Biochemist: The target is a TonB-dependent receptor from a Flavobacteriaceae bacterium: MKISTKTRMIIATCLILTASISYSQQLITGNILDDSGKQIAFASVIEPETSFGTTTNKKGEFTLNIKKLPTKVTISSLNHIQKTIVVNSTENITVILQNRKKKKSSKE

The starting nanobody, numbered sequentially, is: DVQLVESGGGSVQAGGSLRLSCAASGRTSLIEIRAWFRQAPGKEREFVVAINVRTGKTSYADSVKGRFTISVDNAKDTVYLQMNSLKPEDTAVYYCAAVVDIPGTGIYPRYWGLGTQVTVSS

The predicted pose of the binder on its target:
């Protein structure tokens, strides 16, 4: 059974319209430090609700597009304890992550 | 709610020393981290050194390790940057910064001083 050309055009138009309507953005900016004040490069900054995210640059800075405030943002790095914060404004923010304690060898 | 004032900048010949000061006022009890940054003409502001005033942990940029030392006088709410073996590439405006802990938020606002000029001539 073939879908008519008219039906295909309607579906495509609806997809374009919904994409246009749903695009709304606010920018938040910030920086990520470790607990000694060193900037954390390439940390993940993710909005859990949407799974949209970014990473910090070499200076530990990020810019993230979000739809609405307030929102939760999860910050993580390989050697640091993950942190989730609530962002209430578009003002530049700073987040400090604690370093993971070095674990002893697992038992053998 | 935190004000920072730098002092101690000036001109010195290569190999010389300078000591910068950064006095904090206002809600200084909330400060978690004290730091120095610098900006040379035509370059981006770069990290120099920081100290966590609660734990004493420090971090230095590789370019200044062994030459610069940060210290804190808690009684005066003042941090110092001792700069030894200065090089012409250390020429910059030096800014102090304070990172404040707002309890329960996980957000740490950063405050800046106005900067002090350091010029190192060859």
């Amino acid at each position: 059974m073939k879908i008519s050309t008219k039906t295909r055009m309607i579906i495509a138009t609806c997809l374009i319209l919904t994409a246009s309507i749903s695009y709304s953005q606010q920018l938040i900016t910030g920086n990520i430090l470790d607990d000694s004040g060193k900037q954390i490069a390439f940390a993940s900054v993710i909005e859990p609700e949407t799974s949209f995210g970014t990473t910090t640059n070499k200076k530990g800075e990020f810019t993230l597009n979000i739809k609405k405030l307030p929102t939760k943002v999860t910050i993580s790095s390989l050697n640091h304890i993950q942190k989730t914060i609530v962002v209430n404004s578009t003002e530049n923010i700073t987040v400090i992550l604690q370093n993971r304690k070095k674990k002893k060898s697992s038992k053998e | 709610d935190v004000q920072l004032v730098e002092s101690g900048g000036g001109s010195v010949q290569a190999g010389g020393s300078l000591r910068l000061s950064c006095a904090a006022s206002g809600r200084t009890s909330l400060i978690e981290i004290r730091a120095w940054f610098r900006q040379a003409p035509g370059k981006e502001r770069e990290f120099v050194v920081a100290i966590n005033v609660r734990t004493g942990k420090t971090s230095y940029a590789d370019s200044v390790k062994g030459r610069f030392t940060i210290s804190v006088d808690n009684a005066k709410d003042t941090v110092y940057l001792q700069m030894n073996s200065l090089k012409p590439e250390d020429t910059a405006v030096y800014y102090c910064a304070a990172v404040v802990d707002i309890p329960g938020t996980g957000i740490y606002p950063r405050y800046w001083g106005l900067g002090t000029q350091v010029t190192v001539s060859s």

Structural biologist: Every structure and binding effect we discuss is computed rather than measured.

Biochemist: The first design is R110→L in the nanobody's CDR3, where the arginine hydrogen-bonds to target N31. Does it improve predicted binding?

Structural biologist: No, predicted binding is far worse, with no reliable docking arrangement. Leucine's side chain cannot hydrogen-bond, which may matter here. The starting sequence remains the baseline.

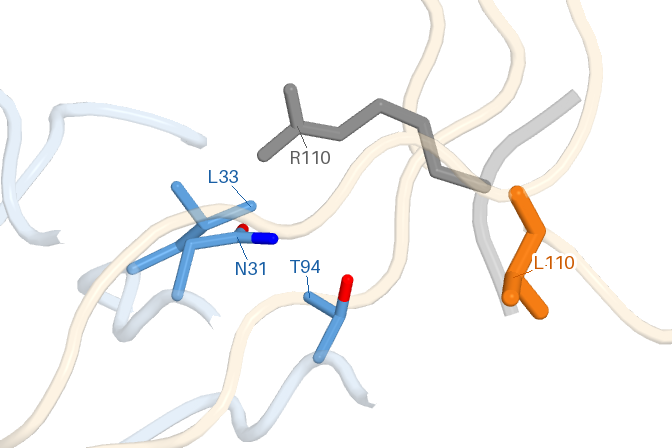
R110→L is overlaid on the baseline pose near target N31, L33 and T94, with the old side chain gray, the new one orange and target residues blue. In every panel, a dashed line is a polar contact in that particular model; a bond that most other predictions lack is treated as absent in the text.

Biochemist: Next is T55→K/V99→Y/G106→W. In CDR2, T55 grazes target D35. In CDR3, V99 brushes target L33, T94 and I96, and G106 skims target K83, I85, T94 and V95. What happens to binding?

Structural biologist: It is predicted to become much stronger, making this the baseline. K55 forms a salt bridge with target D35, Y99 rests against target L33 and T94, and W106 against target K83 and I85. Meanwhile, Y108 loses target V95, and R110 its hydrogen bond. Charge pairing and fuller packing could both help, but this design cannot separate them.

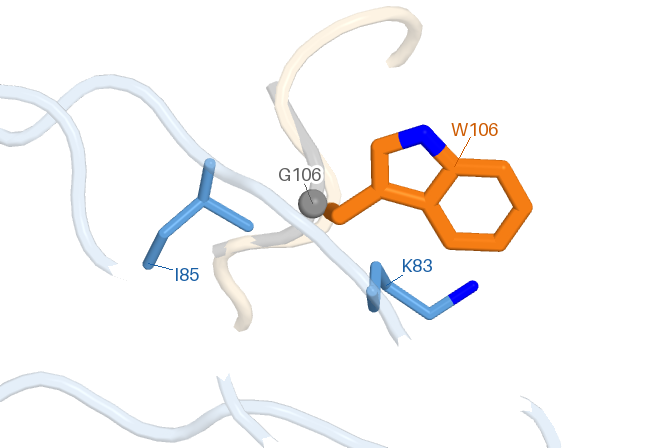
G106→W is shown beside target K83 and I85.

Biochemist: Consider N52→G/I107→H/Y108→I. N52 in CDR2 hydrogen-bonds to target D35's backbone. In CDR3, I107 contacts target I85 and I93, while Y108 lies against target T94 and I96, its backbone hydrogen-bonding to T94. Is this likely to be harmful?

Structural biologist: Yes, very harmful in the prediction, which finds no dependable pose. The swaps remove a hydrogen-bonding amide, put a polar ring against hydrophobic residues and discard an aromatic side chain. Any could be responsible.

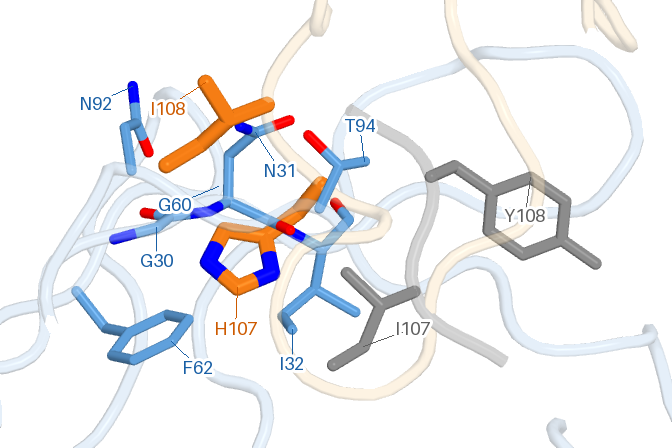
I107→H/Y108→I is overlaid on the baseline pose with target G30, N31, I32, G60, F62, N92 and T94.

Biochemist: I33 in CDR1 sits against target G37 and I96. Would I33→L count as affinity maturation?

Structural biologist: No, it erodes predicted affinity. Leucine keeps both partners, and nanobody S59 gains contact with target S36. However, framework E44 loses its packing against target K59, neighboring R45 its backbone hydrogen bond to that lysine, and Y108 a hydrogen bond to target T94. Different branching may shift how the nanobody sits.

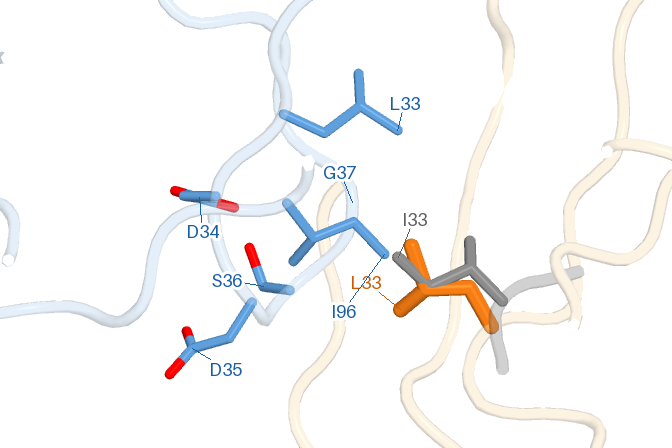
I33→L is shown with target L33, D34, D35, S36, G37 and I96.

Biochemist: Does I33→V, facing the same target G37 and I96, improve binding?

Structural biologist: No, predicted binding is far worse, and the placement becomes uncertain. Valine keeps the branching but is a carbon shorter. Together with leucine, this suggests that both isoleucine's reach and its shape matter.

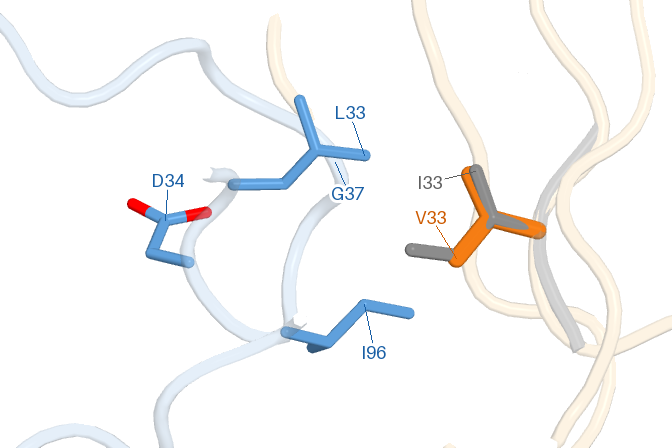
I33→V is overlaid on the baseline pose near target L33, D34, G37 and I96.

Biochemist: R110→L returns on the current baseline, where the arginine only brushes target N31, N92 and T94. What is the consequence?

Structural biologist: Modelled binding becomes much weaker, and leucine makes no persistent target contact. Losing such light contacts hardly explains that. Arginine might support the loop or contribute through its charge.

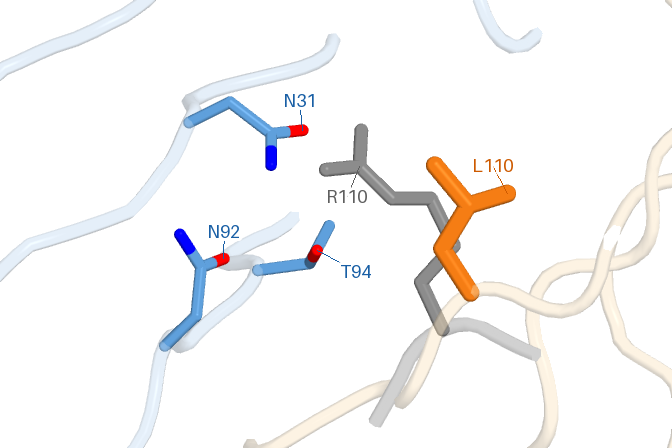
R110→L is shown with target N31, N92 and T94.

Biochemist: S59 in CDR2 lies against target K38. Is S59→T likely to hurt?

Structural biologist: Yes, it is predicted to hurt badly, leaving no trustworthy pose. Threonine retains the hydroxyl but adds a methyl group, so space may be tight beside this target loop.

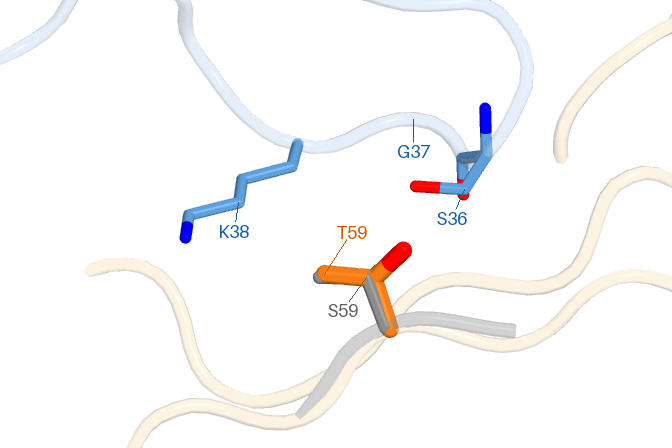
S59→T is overlaid on the baseline pose beside target S36, G37 and K38.

Biochemist: Would R110→Q mature affinity, replacing the arginine that skims target N31, N92 and T94?

Structural biologist: No, computed affinity falls sharply. Glutamine just grazes target N31, while backbone hydrogen bonds from R45 to target K59 and from Y108 to target T94 disappear. Since neither leucine nor polar glutamine substitutes, arginine's charge or length probably matters.

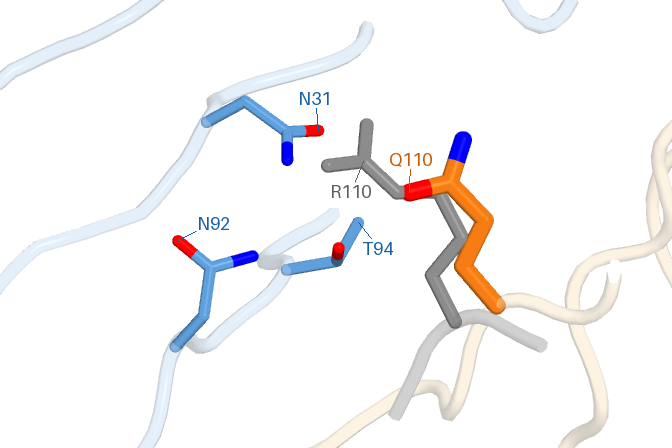
R110→Q is shown with target N31, N92 and T94.

Biochemist: A50 in CDR2 nestles against target G37. Does A50→F improve binding?

Structural biologist: No, the prediction is far worse, without a convincing complex. Glycine has no side chain, so alanine can approach the target backbone closely. A phenyl ring probably cannot fit there.

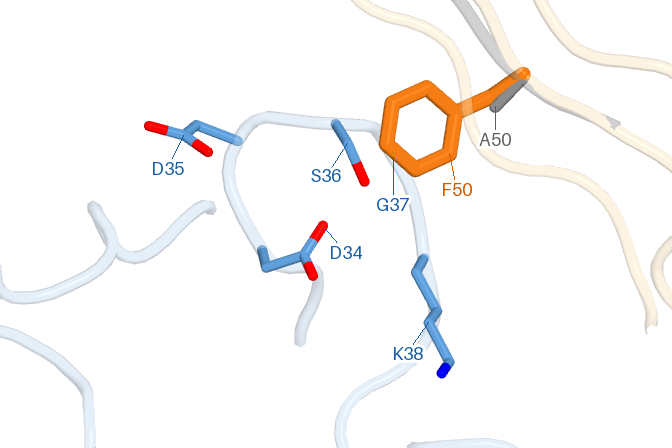
A50→F is overlaid on the baseline pose with target D34, D35, S36, G37 and K38.

Biochemist: Now Y99→V/I107→A/Y108→F. Y99 contacts target L33 and T94, I107 meets target I85 and I93, and Y108 covers target T94 and I96, with backbone hydrogen bonds to T94. How does binding respond?

Structural biologist: It is predicted to weaken greatly. V99 contacts target T94 and I96, A107 keeps its partners, and F108 retains only the backbone-to-backbone bond. W106 loses target K83 and I85. Elsewhere, E32 gains packing with target I96, D101 a salt bridge with target K83, and R110 a hydrogen bond with target N31. These apparently cannot offset thinner CDR3 packing, though no single swap can be blamed.

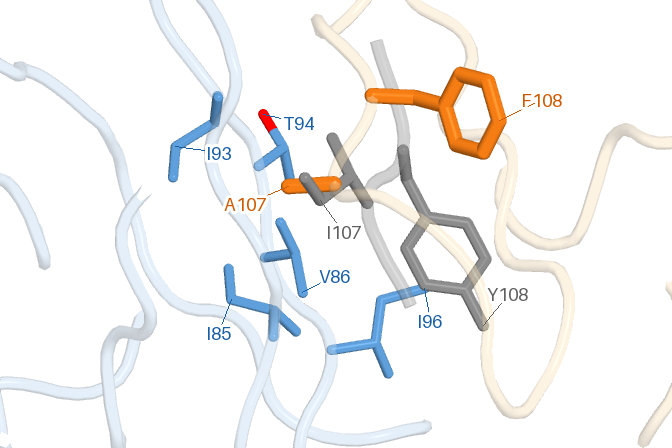
I107→A/Y108→F is shown with target I85, V86, I93, T94 and I96.

Biochemist: Is S59→W, replacing the serine against target K38, likely to be harmful?

Structural biologist: Yes, severely so in the model, which cannot settle on a pose. As with threonine, crowding is a plausible cause.

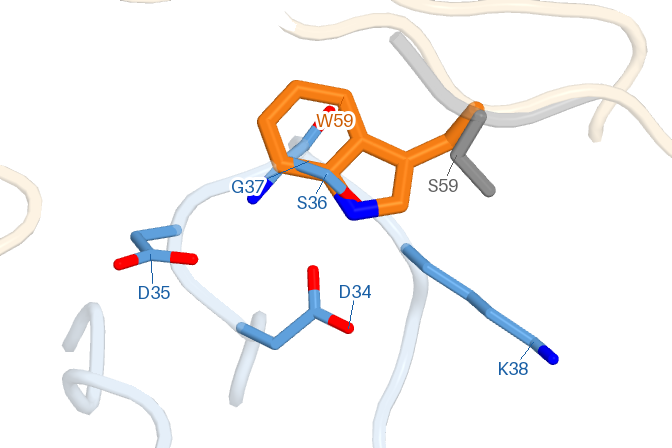
S59→W is overlaid on the baseline pose with target D34, D35, S36, G37 and K38.

Biochemist: W106→G removes the ring lying against target K83 and I85. Is that affinity-maturing?

Structural biologist: Yes, predicted affinity improves, and this becomes the baseline. Glycine only skims target K83, I85, T94 and V95, so contacts don't explain the gain. Perhaps it lets the loop bend more comfortably. The earlier improvement evidently comes from T55→K, V99→Y or both, and we keep them.

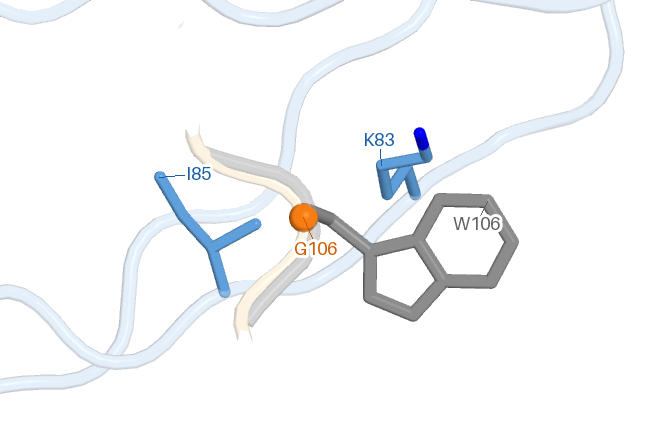
W106→G is shown beside target K83 and I85.

Biochemist: Take T58→D/S59→Q/Y108→K. T58 in CDR2 grazes target S36, S59 meets target K38, and Y108 packs and hydrogen-bonds with target T94 while also contacting I96. Does binding improve?

Structural biologist: No, it is predicted to be far worse, with no reliable placement. Glutamine may crowd position 59, and lysine replaces an aromatic ring with a charge near target I96. The individual effects remain unresolved.

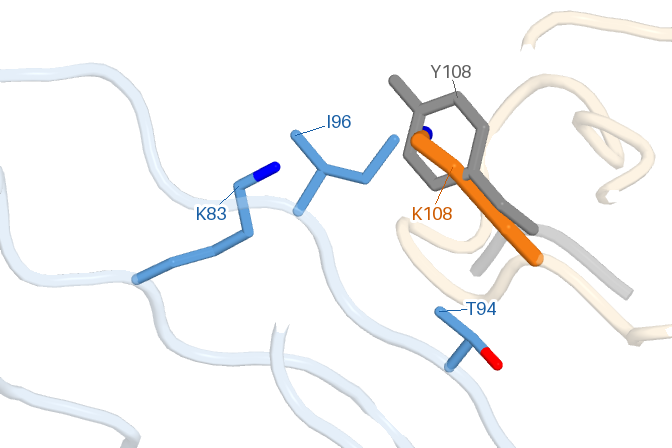
Y108→K is shown with target K83, T94 and I96.

Biochemist: What follows from E32→D/I33→L/K55→F? E32 in CDR1 brushes target I96, I33 contacts target G37 and I96, and K55 salt-bridges to target D35.

Structural biologist: Predicted binding becomes much weaker, and the pose is uncertain. Leucine is already unfavorable alone on the previous baseline, and phenylalanine cannot form the salt bridge. The shorter acid's role is unknown.

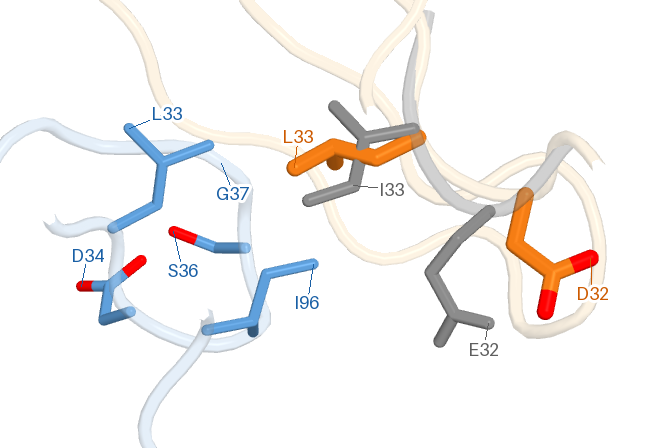
E32→D/I33→L is overlaid on the baseline pose with target L33, D34, S36, G37 and I96.

Biochemist: In Y99→R/G106→S/I107→F, the tyrosine contacts target L33 and T94, the glycine skims target K83, I85, T94 and V95, and the isoleucine meets target I85 and I93. Is harm likely?

Structural biologist: Yes, a large loss is predicted, with no credible docking. Charge beside target L33, reduced loop flexibility or a bulky ring against the target isoleucines could each contribute.

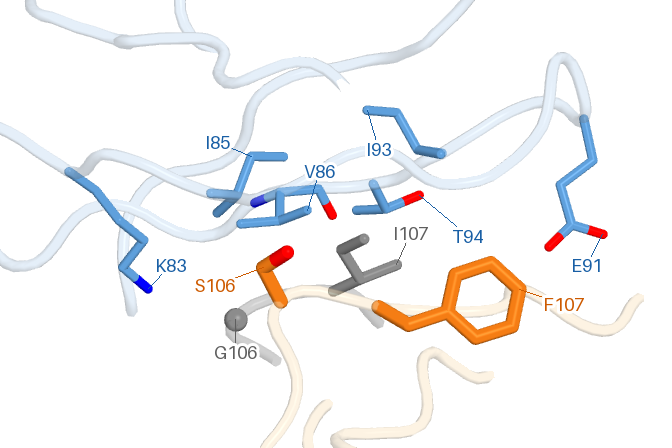
G106→S/I107→F is overlaid on the baseline pose with target K83, I85, V86, E91, I93 and T94.

Biochemist: Would E32→R/S59→R/Y99→T mature affinity? E32 grazes target I96, S59 lies against target K38, and Y99 against target L33 and T94.

Structural biologist: No, computed affinity drops steeply, and no pose is well supported. R59 would bring bulk and like charge beside target K38, while T99 offers less packing surface. Their effects cannot be separated from the charge reversal at 32.

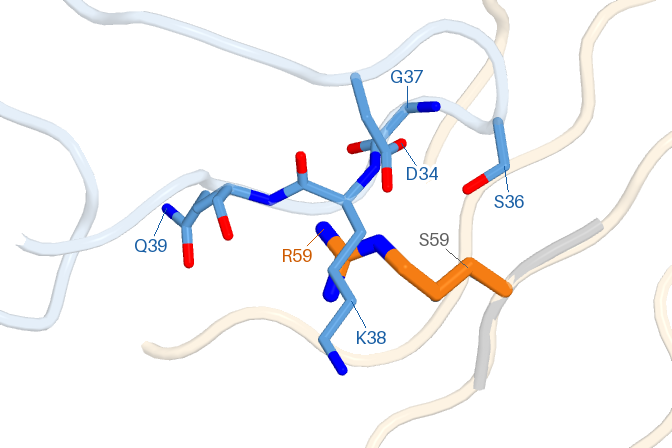
S59→R is overlaid on the baseline pose with target D34, S36, G37, K38 and Q39.

Biochemist: P109 in CDR3 has no lasting target contact. Does P109→N improve binding?

Structural biologist: Yes, predicted binding improves, and we keep the swap. Asparagine only brushes target N92, which explains little. Removing proline's backbone constraint may help neighboring Y108 settle against the target strand.

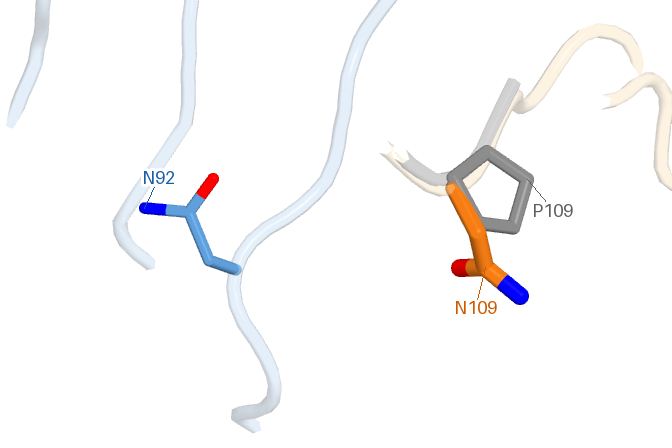
P109→N is shown beside target N92.

Biochemist: Which design is best overall?

Structural biologist: This one, carrying T55→K/V99→Y/P109→N. It has a confidently modelled interface and far better predicted binding than the start: DVQLVESGGGSVQAGGSLRLSCAASGRTSLIEIRAWFRQAPGKEREFVVAINVRKGKTSYADSVKGRFTISVDNAKDTVYLQMNSLKPEDTAVYYCAAYVDIPGTGIYNRYWGLGTQVTVSS

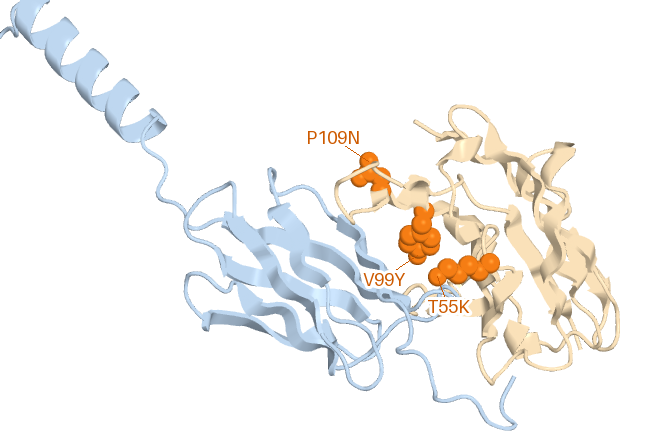
The whole final complex shows the target in pale blue, the nanobody in pale orange and side chains differing from the start as orange spheres.

Biochemist: What does this target want from a binder?

Structural biologist: Along the target loop from D35 to K38, the predictions favor small residues at nanobody positions 50 and 59, with N52 hydrogen-bonding to D35's backbone and K55 and K57 pairing with its charge. Isoleucine at 33 spans target G37 and I96, while framework E44 and R45 hold target K59.

On the target strands, they favor hydrophobic and aromatic packing: Y99 against L33 and T94, I107 against I85 and I93, and Y108 against T94 and I96, with a backbone hydrogen bond to T94. Those preferences are less certain because these positions only change alongside others.

The predictions also favor G106, N109 and R110, despite their light contacts. They argue against enlarging 50 or 59, reshaping I33, putting tryptophan at 106 or neutralizing R110.